# A Nanobody Against a CopG Domain-Containing Protein

The target was a ribbon-helix-helix CopG domain-containing protein from Chromatiaceae, and the binder a 124-residue nanobody. All structures and binding outcomes here are predictions, with no experimental measurements behind them.

Target sequence: MKTTVRMTSAMRESLRNAAKAYGGKGKSRWVREALEALNADDPCLTTVGHGESAFVPECSDQVILGPGDSDLLEQMVARIRKQDPLAEGVQSQILRAAIRGRLQRST

Starting nanobody: DVQLVESGGGLVQPGGSLRLSCAYSGSSFSPSAMDWYRQAPGKERELVAGIFRRGSTKADSTNYADSVKGRFTISRDSAKNTVYLQMNSLKPEDTAVYYCNAFERVAGRAQYYWGQGTQVTVSS

Computed backbone of the complex, before any changes:
Amino acid sequence: MKTTVRMTSAMRESLRNAAKAYGGKGKSRWVREALEALNADDPCLTTVGHGESAFVPECSDQVILGPGDSDLLEQMVARIRKQDPLAEGVQSQILRAAIRGRLQRST
Amino acid sequence: DVQLVESGGGLVQPGGSLRLSCAYSGSSFSPSAMDWYRQAPGKERELVAGIFRRGSTKADSTNYADSVKGRFTISRDSAKNTVYLQMNSLKPEDTAVYYCNAFERVAGRAQYYWGQGTQVTVSS
Repeated sequence: MKTTVRMTSAMRESLRNAAKAYGGKGKSRWVREALEALNADDPCLTTVGHGESAFVPECSDQVILGPGDSDLLEQMVARIRKQDPLAEGVQSQILRAAIRGRLQRST
Repeated sequence: DVQLVESGGGLVQPGGSLRLSCAYSGSSFSPSAMDWYRQAPGKERELVAGIFRRGSTKADSTNYADSVKGRFTISRDSAKNTVYLQMNSLKPEDTAVYYCNAFERVAGRAQYYWGQGTQVTVSS
């Protein structure tokens, strides 16, 4: 599944720099691993949205998810929407939390 | 109902120290994350430090902007409903209004709360 993630220019640069160790198409693998780590570390999704009260996502990046990670992402979206059915931008918010969480652990 | 009150700002010479406090209150308010932001005149508000809990552990995790690592320390006293920012080795570029921010996810909704800010001025 090809997915667009809304983000800041700073986050996109950090993501691309972090993924360089994976080679030319390693960005999607890096993000898939980040999503799996978020699920393991924060299954209640309490950190999704943290730090985003003044957030303006001015750019985007594309990520390719395999079937297992696509299903996981859909389940995470459903967990949030079950409690807030009118939530918007949840998919990008989850993926940003995953990316942010992995970047913080790397530094 | 939720209130955040910053204190501890002031004028200090370069190389000095200040300790900011953010007291929070509200019925049933138990934020999972507390952050310090700052905004200098003519600049965008930026994250300085954050303290937060991940879902499976009650231990706090922290993060810092690169510009303050090693000089600033965030801590939390949950019994006093207060978050602190210890600022050491202050520089003129740390001059800003410092804001406390609280984050929680309630019923699936991301909720953000801001204090009114406290001025920190570093000048000789």

Residues are numbered sequentially along each chain, rather than by an antibody scheme.

The starting design sat mainly on the target loop from Val48 to Ser53. Binder residues Ala33, Asp35, Phe52 and Phe103 surrounded target His50, with Asp35 hydrogen-bonding to it. Binder Tyr37, Arg105 and Tyr112 hydrogen-bonded to the loop's backbone, and Trp114 rested on target Ser53. The backbone of binder Gly108 bonded to Gln83 on a target helix.

Each round made substitutions in the incumbent, the best design so far, and was judged against it.

## Round 1: Ala33 to Pro

The Ala33 to Pro substitution compromised predicted affinity. Alanine in CDR1 had packed against target His50, whereas the variant could not be placed reliably. Proline restricts the backbone and lacks an amide hydrogen, either of which might have disturbed this contact.

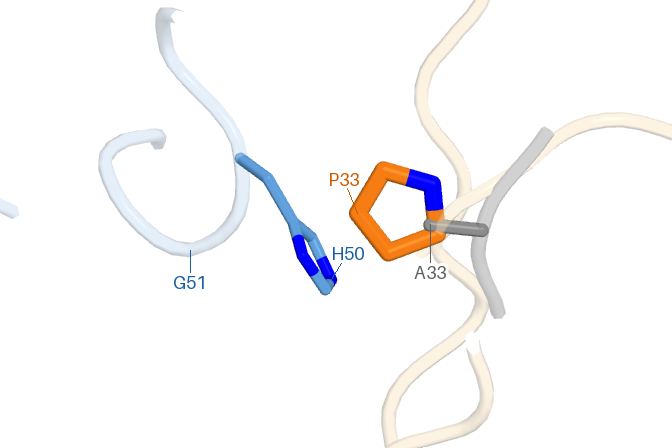
Ala33 to Pro, overlaid on the earlier pose near target His50 and Gly51, with the old side chain gray, the new one orange and target residues blue. In every panel, a dashed line is a polar contact in that particular model; the description keeps to bonds found in a majority of the models.

## Round 2: Gly108 to His

When Gly108 in CDR3 was changed to His, predicted binding went down. Glycine had offered a backbone hydrogen bond to target Gln83. With no dependable pose for the variant, the contacts could not explain why the polar imidazole ring fared poorly.

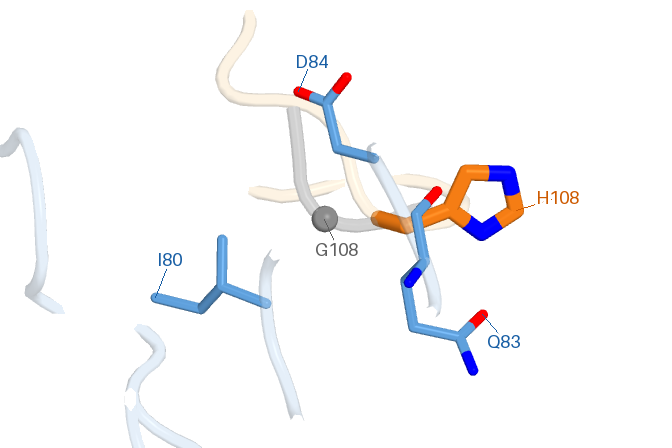
Gly108 to His, near target Ile80, Gln83 and Asp84.

## Round 3: Arg54 to Trp and Gly108 to Met

By the model's reckoning, the variant combining Arg54 to Trp with Gly108 to Met bound about as well as the incumbent. In CDR2, Arg54 had lain near the like charge of target Arg105; tryptophan instead packed on that residue and on Leu38, Asp41, Thr47 and Gly101. Methionine traded the glycine's hydrogen bond for packing against target Cys44, Leu45, Arg79, Ile80 and Gln83. The added contact brought no net gain, and neither substitution was kept.

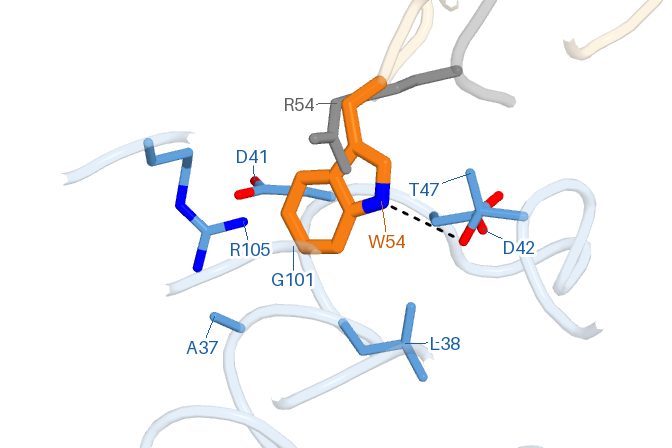
Arg54 to Trp, among target Leu38, Asp41, Thr47, Gly101 and Arg105.

## Round 4: Phe103 to Tyr

The Phe103 to Tyr substitution was predicted to weaken binding. The CDR3 phenylalanine had lain against target Gly49 and His50, and the variant's placement was uncertain. Tyrosine adds only a hydroxyl, suggesting that this spot lacked either room or a partner for it.

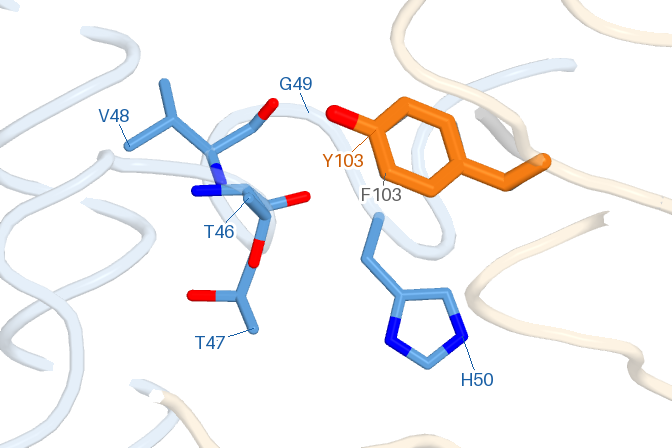
Phe103 to Tyr, overlaid on the earlier pose beside target Thr46 through His50.

## Round 5: Tyr112 to Ile

With Tyr112 changed to Ile, predicted binding went up. The CDR3 tyrosine had hydrogen-bonded to the backbone of target Gly49 and packed on Gly49, Glu52 and Ser53. Isoleucine kept only the Ser53 contact, and binder Asp35 stopped packing on target His50.

However, framework Tyr37 gained a hydrogen bond to the target's Ser53 backbone and packed on Ser53 and Ala54. The smaller side chain may have let the loop settle against the framework. This variant became the incumbent.

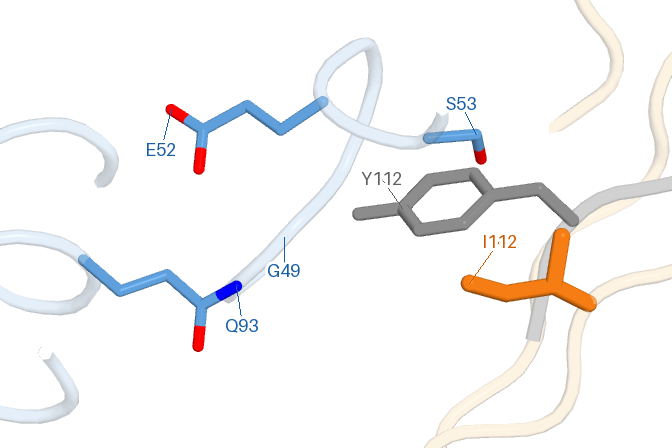
Tyr112 to Ile, near target Gly49, Glu52 and Ser53.

## Round 6: Gly55 to Ser

The model rated the Gly55 to Ser variant about level with the incumbent. The CDR2 glycine had only grazed target Asp41 and Asp42. Serine hydrogen-bonded to Asp42 and the Cys44 backbone, and binder Asp35 regained its packing on target His50. The new bonds may merely have replaced bonds to water. Glycine stayed.

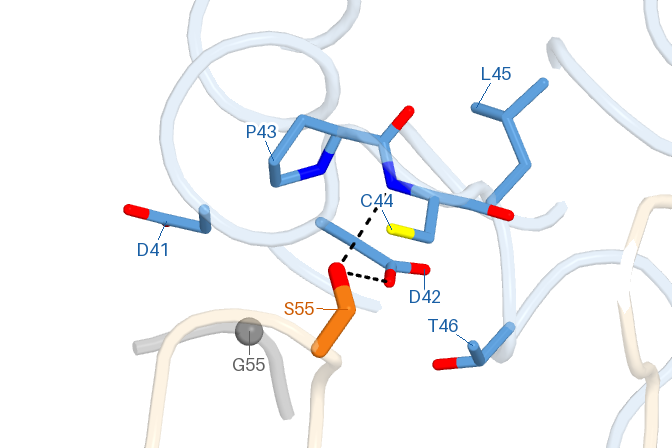
Gly55 to Ser, beside target Asp41, Asp42 and Cys44.

## Round 7: Ser32 to Ile

The Ser32 to Ile substitution reduced computed affinity. The CDR1 serine had hydrogen-bonded to target His50, and the variant found no convincing pose. Isoleucine is bulkier and has no hydroxyl, so both crowding and lost polarity were plausible causes.

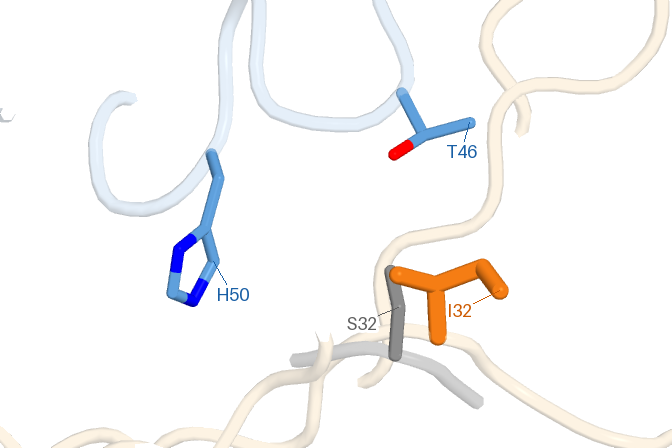
Ser32 to Ile, near target Thr46 and His50.

## Round 8: Ser32 to Thr

When Ser32 became Thr, predicted binding stayed put. Threonine made no consistent target contact, and binder Arg54 lost its packing on target Thr47. Serine's bond to target His50 thus appeared dispensable, pointing to size or hydrophobicity as isoleucine's problem. Serine was retained.

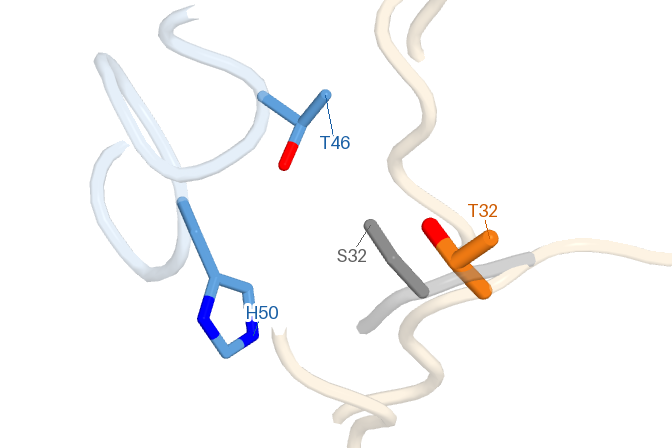
Ser32 to Thr, near target Thr46 and His50.

## Round 9: Gly108 to Tyr

By the model's reckoning, the Gly108 to Tyr variant was a far stronger binder than the incumbent. Glycine had only skimmed the target around Ile80 and Gln83. Tyrosine packed against target Cys44, Leu45, Arg79, Ile80 and Gln83, while binder Arg105 gained contact with Leu45.

The broad ring probably covered this partly hydrophobic patch between loop and helix. Bulk alone seemed insufficient: histidine had done worse than glycine, and methionine, paired with another substitution, had brought no gain. Tyr108 was carried forward.

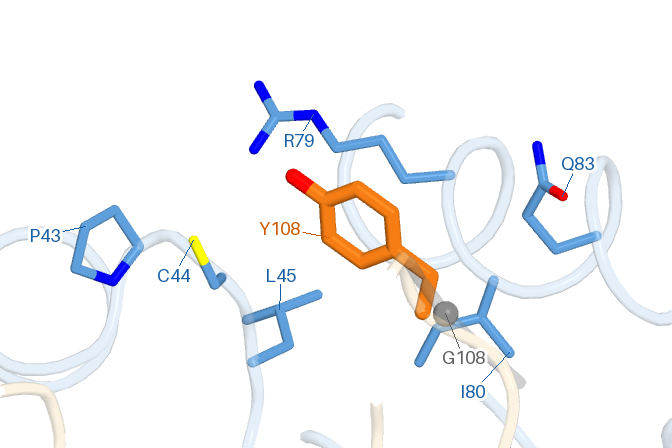
Gly108 to Tyr, against target Cys44, Leu45, Arg79, Ile80 and Gln83.

## Round 10: Phe52 to Asn and Arg54 to Ser

Together, Phe52 to Asn and Arg54 to Ser boosted predicted affinity. Phenylalanine had packed on target His50 and Gln104; asparagine kept the His50 contact. Serine lightly brushed target Thr47 and removed the positive charge near target Arg105. Binder Ser56 also gained a backbone-to-backbone hydrogen bond with target Asp41.

Smaller side chains may have let CDR2 fit better, but neither substitution could be credited alone. Both entered the incumbent.

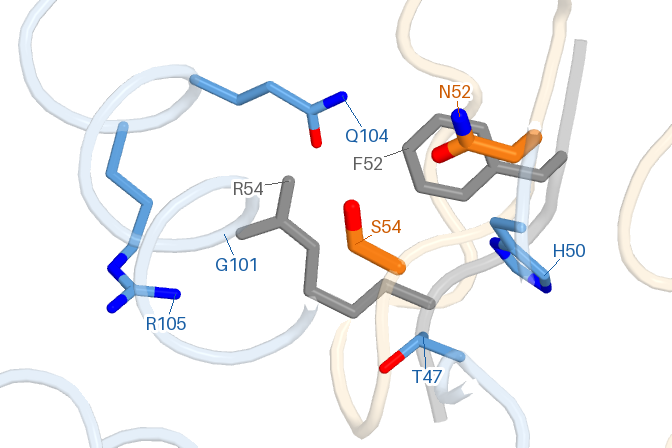
Phe52 to Asn and Arg54 to Ser, near target Thr47, His50, Gln104 and Arg105.

## Round 11: Tyr108 to Gly

When Tyr108 was returned to Gly, predicted binding fell sharply. The ring's packing gave way to glancing contact with target Ile80 and Gln83, and binder Arg105 lost its hold on target Leu45. The reversal supported the importance of covering this patch, and tyrosine remained.

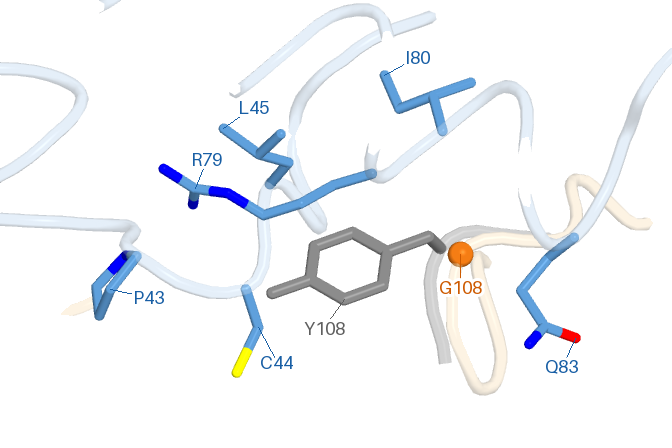
Tyr108 to Gly, near target Cys44, Leu45, Arg79, Ile80 and Gln83.

## Round 12: Asp35 to Ala

The model judged the Asp35 to Ala variant far weaker than the incumbent. It could not position the variant with confidence, although this CDR1 aspartate had by now been making only slight contact with target Gly51. That contact did not explain so large a loss.

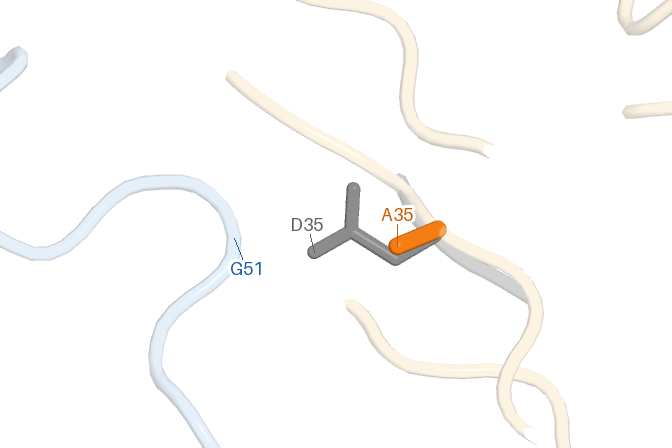
Asp35 to Ala, overlaid on the earlier pose near target Gly51.

## Round 13: Ser32 to Thr

In the current incumbent, the Ser32 to Thr substitution spared predicted affinity. This time threonine preserved the hydrogen bond to target His50. Having now been tolerated with and without that bond, it seemed simply a close enough match for serine, which stayed.

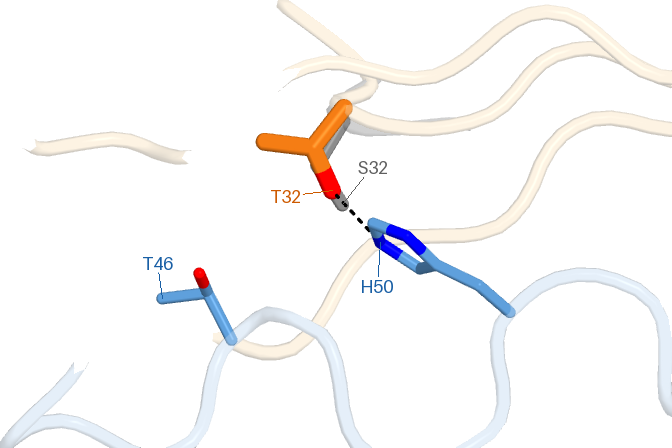
Ser32 to Thr, beside target Thr46 and His50.

## Round 14: Pro31 to Ile and Ser54 to Arg

With Pro31 changed to Ile and Ser54 to Arg, predicted binding held steady. Neither residue at CDR1 position 31 consistently reached the target. Arginine packed on target Thr47 but again approached target Arg105, and binder Ser56 lost its bond to target Asp41. This cast doubt on charge relief as the explanation for round 10, although the accompanying substitution prevented a clean test. Neither was adopted.

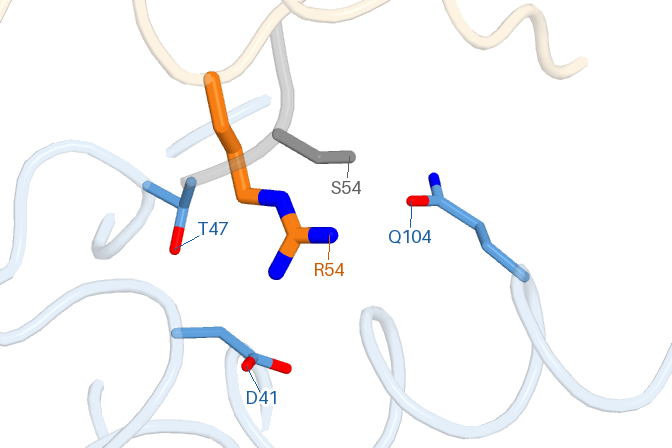
Ser54 to Arg, near target Asp41, Thr47 and Gln104.

## Round 15: Ser32 to Leu and Ile112 to Leu

By the model's reckoning, combining Ser32 to Leu with Ile112 to Leu gave a much weaker binder. Serine had bonded to target His50 and isoleucine had packed on target Ser53; the variant had no trustworthy pose. Another large hydrophobic residue at position 32 echoed round 7, but the altered branching at 112 might also have contributed.

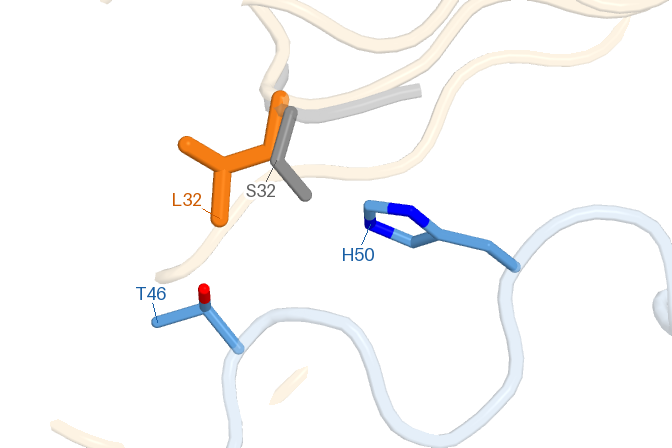
Ser32 to Leu, overlaid on the earlier pose near target Thr46 and His50.

## Round 16: Asp35 to Ser

The Asp35 to Ser substitution severely compromised predicted affinity. Aspartate had scarcely reached target Gly51, yet serine, like alanine, left the complex poorly defined. A hydroxyl was apparently no replacement for the carboxylate, which may have organized nearby binder residues or favored the approach of target His50.

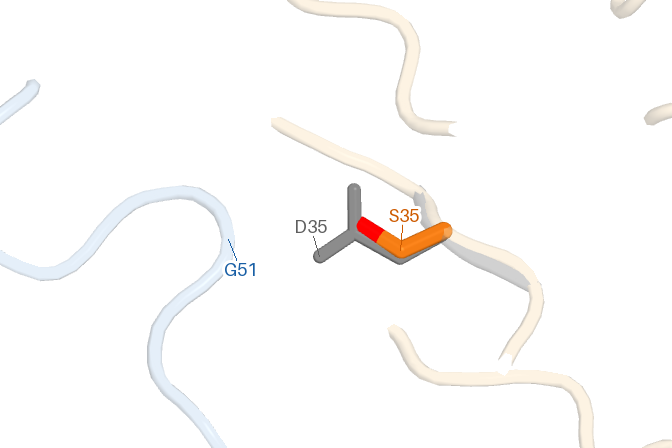
Asp35 to Ser, overlaid on the earlier pose near target Gly51.

## What the target wants from a binder

The best design was the round 10 variant, carrying Phe52 to Asn, Arg54 to Ser, Gly108 to Tyr and Tyr112 to Ile. It had a confidently modelled interface and was predicted to bind far better than the start.

Final nanobody: DVQLVESGGGLVQPGGSLRLSCAYSGSSFSPSAMDWYRQAPGKERELVAGINRSGSTKADSTNYADSVKGRFTISRDSAKNTVYLQMNSLKPEDTAVYYCNAFERVAYRAQIYWGQGTQVTVSS

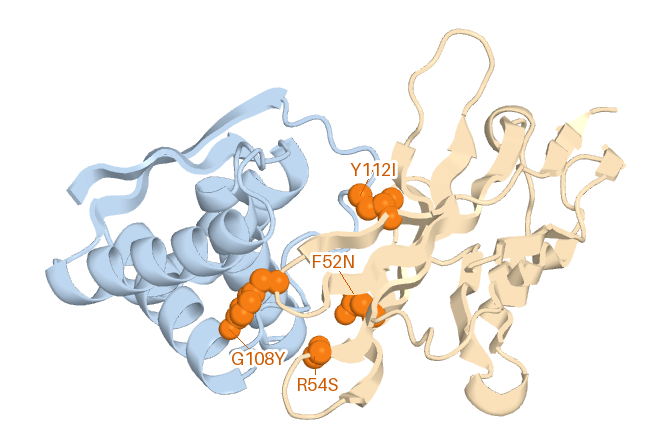
The final complex, with the target pale blue, the binder pale orange and the side chains that differ from the start as orange spheres.

The predictions favored a binder that gripped the target's Val48 to Ala54 loop while covering the patch around Leu45 and Ile80. Tyrosine at binder position 108 served that patch best. Along the loop, binder Phe103 supplied a nonpolar ring, Arg105 bonded to the backbone, and a compact Ile112 accompanied Tyr37 and Trp114 at target Ser53.

Around target His50, the predictions favored serine or threonine at binder position 32, alanine at 33, and asparagine at 52 paired with serine at 54, though 54 appeared tolerant. Asp35 was worth preserving despite its scant contact.

They disfavored large hydrophobic residues at 32, proline at 33, alanine or serine at 35, tyrosine at 103, and glycine or histidine at 108. Extra contacts from binder positions 54 and 55 brought no evident gain in predicted binding.